# Mutating a nanobody against a RelE/StbE family toxin

The target is a RelE/StbE family addiction module toxin, the toxic half of a bacterial toxin-antitoxin pair. The site spans a helix near each end of its chain, the strands between them in sequence, and neighbouring loops.

Target sequence: MLNAEYTKAFQRDIKRLKRKHVDFTELKNVIRLVLEDTDEAKETLRRRHRAHRLQGGEWERVVECHVGNAGDWLAVWIREDGTAWFLRTGTHEEIFGN

Starting nanobody: QLQLQESGPGLVKPSETLSLTCTVSGGSVSDPFYTWGWIRQPPGKGLEWIGHIWLGNYTYYEPSLENRVTISVDTSKNQFSLKLSSVTAADTAVYYCARYDMRTETYHRGQGTLVTVSS

The predicted pose of the binder on its target:
């Protein structure tokens, strides 16, 4: 299992989502699967949550996925030395500026 | 040890493009924990956020500026840049480049460079 770290940016994203009264069940499932770091957990992230690495050289360590199967909700993380750093969560526009 | 140094012309004519470069030392523009941005302060006014870039490709701009602004990264020179087109006297300001740390939500900014838009 990986250690979990949450950026302050991620924590602020969570506060924003809490004010919108969203259901966090799927995000909690994504986080658990990321931390498990087994081949089965990675396959579940790929198949159910469409997890993929971002393109472009040094950015390949950054992974994004879809939190739920409805709406525009993404989670973004990086794996580094036995730690999963959760960077951002929210809409595509909130995270990437589009 | 992190240093951010703005460079570029201090005088720009109206309707032309303002172009600035930020040279980064003691850190990497490729580091995914950071966004790289530009802030300005017009004379006698507060700081105004212009925009930032994340992961070398994802840009987010102040809505009132977005059709005139481009922020880009040159990883080979460890630099990022600002282009602001069609400038007017209202764009006269001290311009700062900045690094935002997503882990801590702290900013580190350069000393700033004055850009005057004048005929």

Every structure and every change in binding here is a prediction, not a measurement. Each step mutates the baseline, meaning the best design so far. Mutations are always in the binder, whose three binding loops are CDR1, CDR2 and CDR3. Numbering runs sequentially along each chain.

## Step 1: M102L

Met102 in CDR3 rests against the toxin's Ala9 and Arg88 and forms backbone hydrogen bonds with Lys8 and Ala9. In the predictions, M102L appears to boost binding, and it joins the baseline. Leucine keeps those bonds and trades the Arg88 contact for Thr7, so its branched shape may fit the start of this helix better.

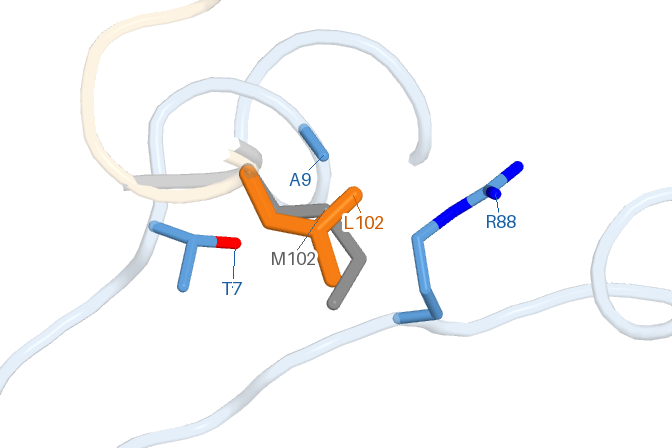
M102L beside Thr7, Ala9 and Arg88, with the old side chain gray, the new one orange and target residues blue. Each close-up shows one of several predicted models, with close polar atoms joined by dashes; the text counts only contacts that most of the models share.

## Step 2: L55Y

Leu55 in CDR2 touches target Trp59 and Val62, and its backbone hydrogen-bonds to Trp59. The computed binding verdict on L55Y is much worse, so leucine stays. Tyrosine also reaches target Leu54, but binder Trp54 loses contact with target Arg88. The larger ring may unsettle its neighbour.

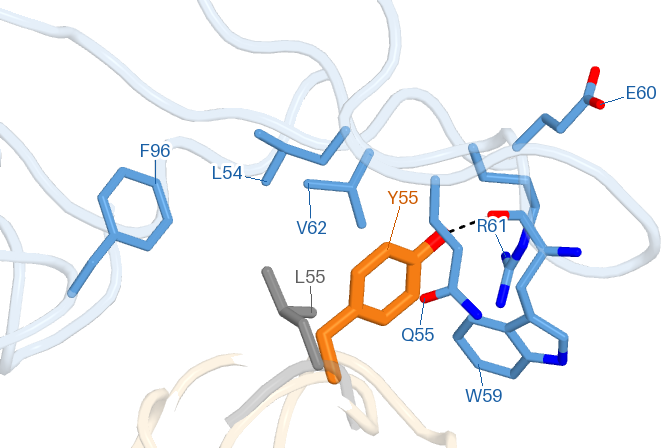
L55Y with target Leu54, Trp59, Val62 and Phe96.

## Step 3: Y58W

Tyr58 in CDR2 lies against target Phe96. With Y58W, the interaction is expected to be disfavoured, and the mutation is dropped. Tryptophan keeps Phe96 and adds target His92, but its bulk may cost more than that contact returns.

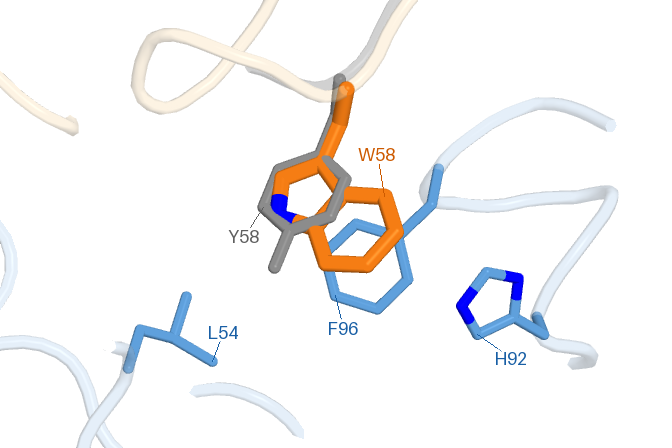
Y58W with target Leu54, His92 and Phe96.

## Step 4: R103Y

Arg103 in CDR3 leans on target Trp85 and pairs its backbone with that of Lys8. As modelled, R103Y appears to compromise binding severely, so arginine stays. The variant has no reliable placement on the toxin. Arginine's flexible, positively charged side chain may suit the tryptophan ring in a way tyrosine cannot.

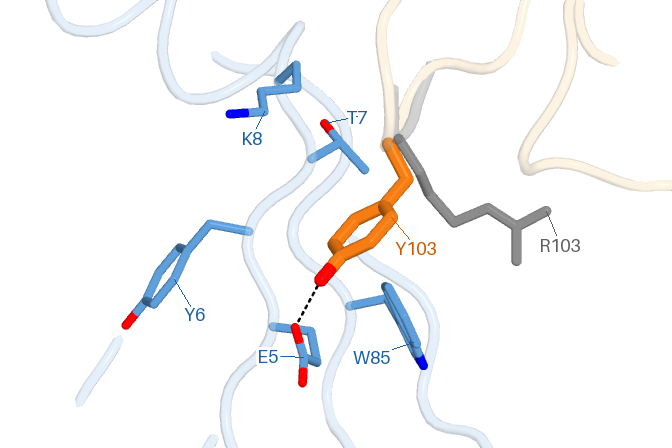
R103Y with target Thr7, Lys8 and Trp85.

## Step 5: W54M

Trp54 in CDR2 spans target Leu87, Arg88 and Phe96. For W54M, the verdict is a large loss of predicted binding, and the baseline holds. Methionine only grazes Arg88, Ile95 and Phe96, suggesting that this patch needs a broad ring to cover it.

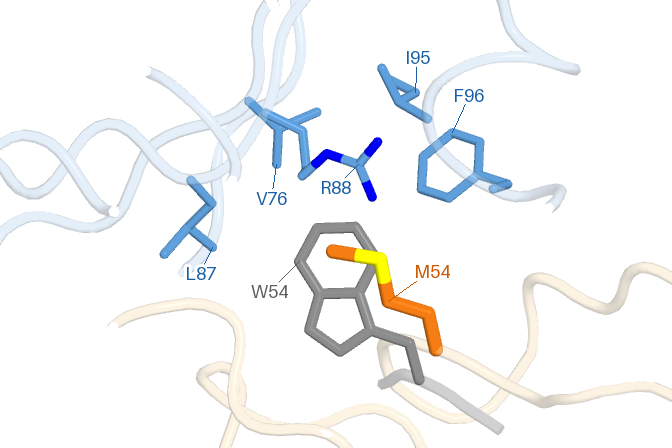
W54M with target Leu87, Arg88, Ile95 and Phe96.

## Step 6: Y58S

Binder Tyr58, the neighbour of target Phe96, now becomes serine. Under Y58S, the interaction is predicted to be favoured, and the mutation carries forward. Serine still touches Phe96. Together with the tryptophan result, this suggests that a large ring crowds the spot.

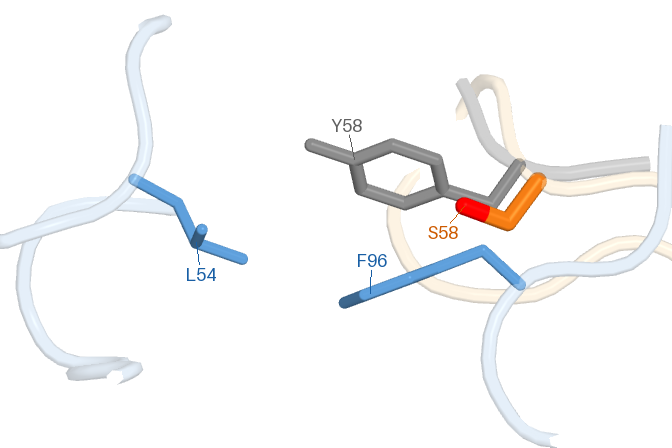
Y58S with target Leu54 and Phe96.

## Step 7: L55Q

In this baseline, binder Leu55 contacts target Trp59, Val62 and Phe96. By computation, L55Q appears to weaken binding sharply and is discarded. Glutamine touches Trp59 and hydrogen-bonds to its backbone but gives up the other two, while binder Trp54 again loses target Arg88. A polar amide is probably a poor match for this oily patch.

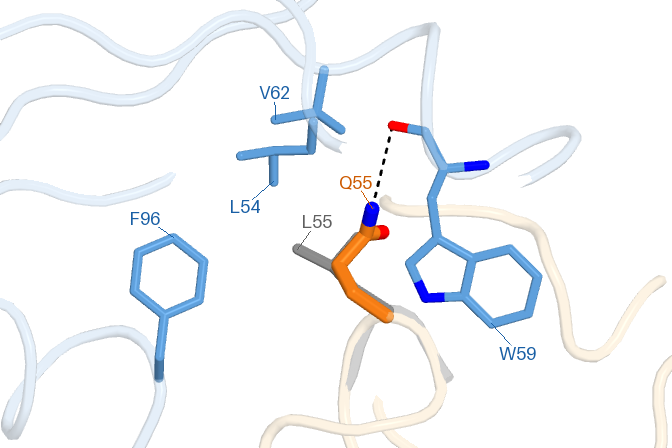
L55Q with target Leu54, Trp59, Val62 and Phe96.

## Step 8: F33L

Phe33 in CDR1 covers Ile78, Trp85 and Leu87 on the toxin's strands. Predicted binding with F33L is far worse, so phenylalanine remains. Leucine retains only Ile78, although binder Pro32 picks up target Arg61. Leucine is hydrophobic too, but seems too small to bridge these strands.

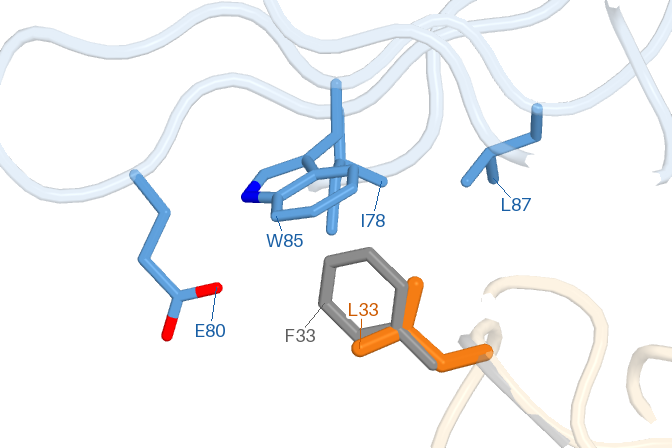
F33L with target Ile78, Trp85 and Leu87.

## Step 9: S58F and T104I

Ser58 in CDR2 meets target Phe96, while Thr104 in CDR3 just brushes target Lys8. With S58F and T104I, the interaction is expected to be strongly disfavoured, and neither is kept. The contacts hardly change and do not explain the loss. A ring at position 58 is a plausible cause given the earlier steps, but the two effects cannot be separated.

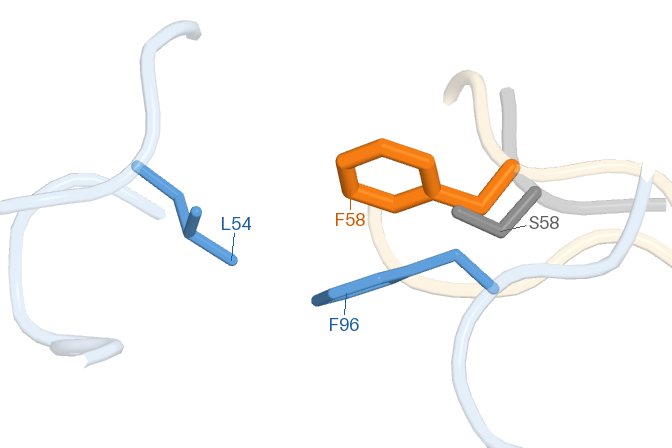
S58F with target Leu54 and Phe96.

## Step 10: L102T and E105R

In CDR3, Leu102 holds the toxin from Thr7 to Ala9, and Glu105 touches target Lys8 and forms a salt bridge with Arg12. In the modelling, L102T with E105R appears to damage binding badly, so both are dropped. No dependable bound arrangement emerges. Arginine could be repelled by Lys8 and Arg12, and threonine offers less hydrophobic surface, so either may contribute.

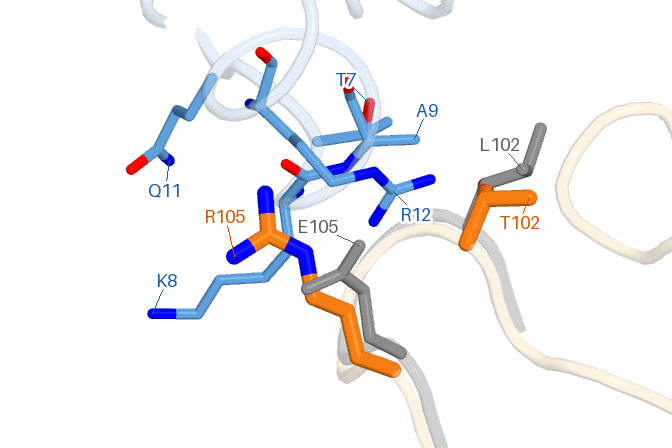
L102T and E105R laid onto the baseline's pose, with target Thr7, Lys8, Ala9 and Arg12.

## Step 11: F33V

Valine replaces binder Phe33 over target Ile78, Trp85 and Leu87. The verdict is much poorer computed binding, and the baseline stands. Valine scarcely reaches Ile78 and Leu87. New contacts elsewhere, including a salt bridge from binder Asp31 to target Arg61, apparently cannot replace the ring.

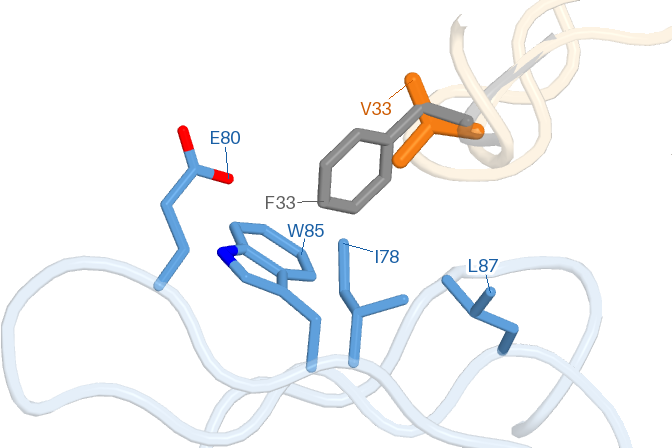
F33V with target Ile78, Trp85 and Leu87.

## Step 12: N57L

Asn57 in CDR2 has no lasting contact with the toxin. Under N57L, the interaction is predicted to be disfavoured, so asparagine stays. Leucine makes no lasting contact either, and binder Ser58 gains a hydrogen bond to the backbone of target Phe96. The contacts leave the loss unexplained, though asparagine may help shape the loop.

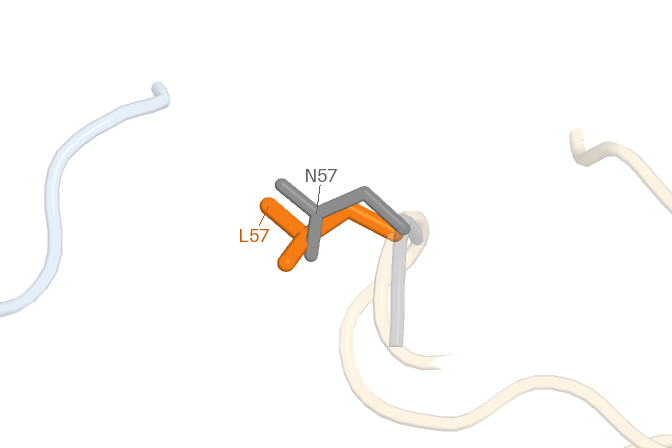
N57L, with no target residue near enough to draw.

## Step 13: T35Y and Y60Q

Thr35 in CDR1 lacks a steady partner on the toxin, and Tyr60 in CDR2 touches target Gly97. In the predictions, T35Y with Y60Q appears to strengthen binding, and both enter the baseline. Tyr35 hydrogen-bonds to target Arg88, which binder Leu102 now touches too. Gln60 keeps Gly97 and hydrogen-bonds to the backbone of target Glu93 and Glu94. The added polar contacts probably help, but neither mutation can claim the gain alone.

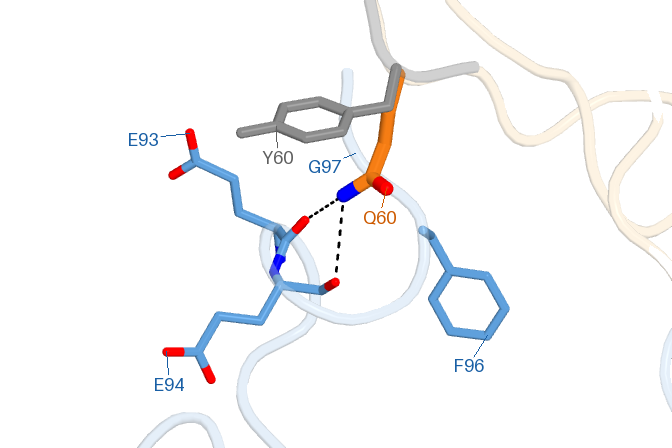
Y60Q with target Glu93, Glu94, Phe96 and Gly97.

## Step 14: S30R and P32G

In CDR1, Ser30 sits against target Glu58 and Trp59, and Pro32 against target Val62 and Ile78. The modelled verdict on S30R with P32G is weaker binding, so the pair is set aside. Arg30 adds a hydrogen bond to the Glu58 backbone, while Gly32 makes only faint contact. Binder Phe33 and Arg103 gain target Glu80, but binder Leu102 loses both backbone bonds to the toxin. Glycine's flexibility might shift the fit, though it is not tested alone.

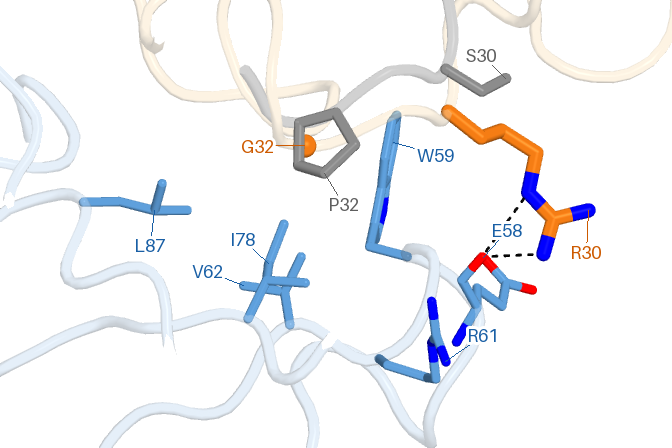
S30R and P32G with target Glu58, Trp59, Val62 and Ile78.

## Step 15: L102E and E105D

Binder Leu102 now nestles against target Thr7, Ala9 and Arg88, while Glu105 pairs with target Arg12. With L102E and E105D, the interaction is expected to be heavily disfavoured, and the baseline is unchanged. The variant cannot be placed with confidence. Burying a charge at 102 may be costly, or the shorter aspartate may struggle to reach Arg12.

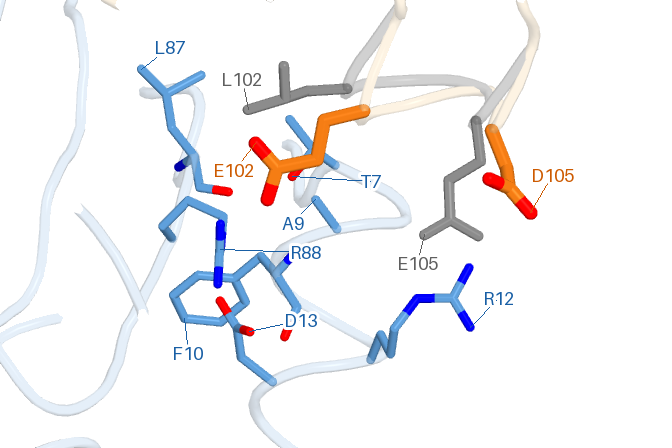
L102E and E105D laid onto the baseline's pose, with target Thr7, Ala9, Arg12 and Arg88.

## Step 16: R103I

Binder Arg103 still contacts target Trp85 and the Lys8 backbone. As computed, R103I appears to impair binding greatly and is not kept. Its position on the toxin is uncertain. Like tyrosine, isoleucine lacks arginine's charge and long, flexible chain, which may be what this spot needs.

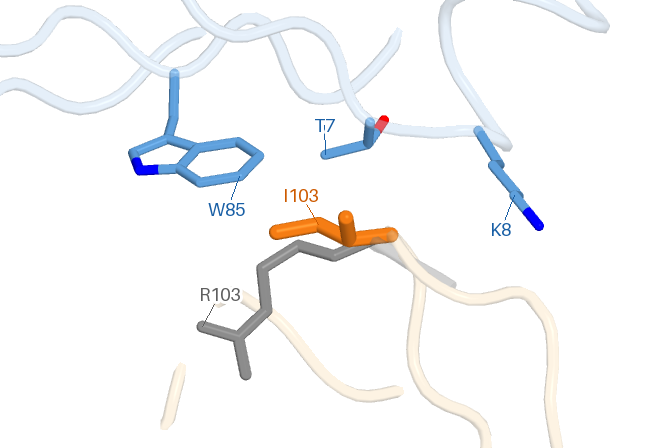
R103I laid onto the baseline's pose, with target Thr7, Lys8 and Trp85.

## Step 17: S30I and P32I

Isoleucines replace binder Ser30, beside target Glu58 and Trp59, and binder Pro32, beside target Val62 and Ile78. Predicted binding holds about steady, so the baseline stays. Ile30 keeps only Glu58, while Ile32 adds target Glu58, Arg61 and Leu87. Binder Trp54 gains target Trp59 but loses Leu87, Arg88 and Ile95, so the gains and losses may cancel.

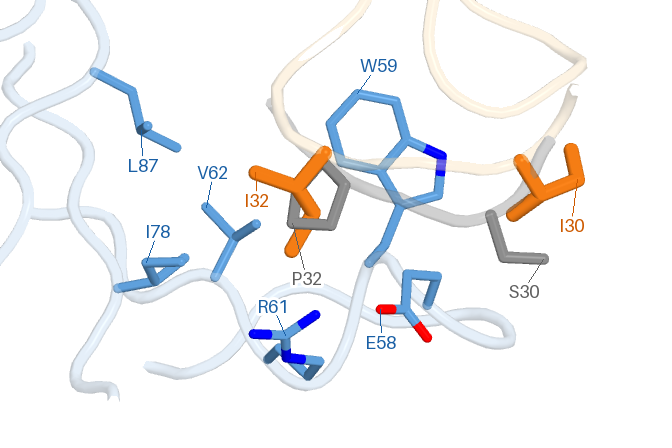
S30I and P32I with target Glu58, Trp59, Arg61, Val62, Ile78 and Leu87.

## The resulting design: T35Y, Y58S, Y60Q and M102L

The best design is the baseline from step 13. It has a confidently modelled interface and is predicted to bind far better than the starting nanobody.

Final sequence: QLQLQESGPGLVKPSETLSLTCTVSGGSVSDPFYYWGWIRQPPGKGLEWIGHIWLGNSTQYEPSLENRVTISVDTSKNQFSLKLSSVTAADTAVYYCARYDLRTETYHRGQGTLVTVSS

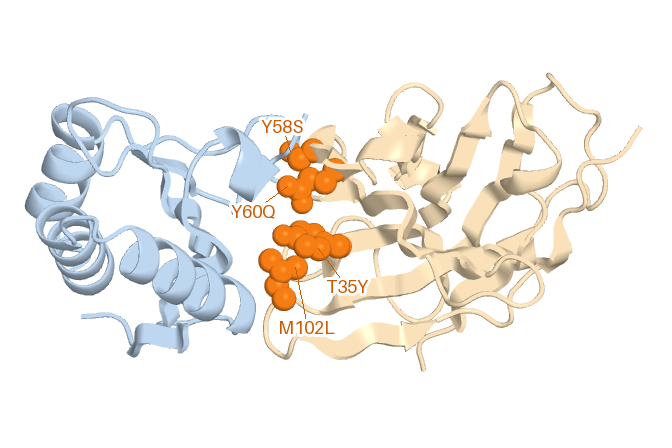
The whole final complex, with the target pale blue, the binder pale orange and side chains that differ from the start as orange spheres.

## What this toxin wants from a binder

The predictions favour a hydrophobic centre on the binder: Phe33 across target Ile78, Trp85 and Leu87, Trp54 over target Leu87, Arg88, Ile95 and Phe96, and Leu55 against target Trp59, Val62 and Phe96. In CDR3, they favour Leu102 and Arg103 bonded to the backbone at the start of the toxin's first helix, with Glu105 facing target Arg12. Around these, they prefer a small residue at 58 and the hydrogen-bonding Tyr35 and Gln60, tested only together.

They argue against shrinking the rings at binder positions 33 and 54, putting an aromatic or polar residue at 55, using leucine at 57, adding bulk at 58, or replacing Arg103. Paired mutations also caution against a polar residue at 102 alongside a change to Glu105, and against Arg30 with Gly32. Extra contacts tend not to improve predicted binding when they come at the expense of the central ones.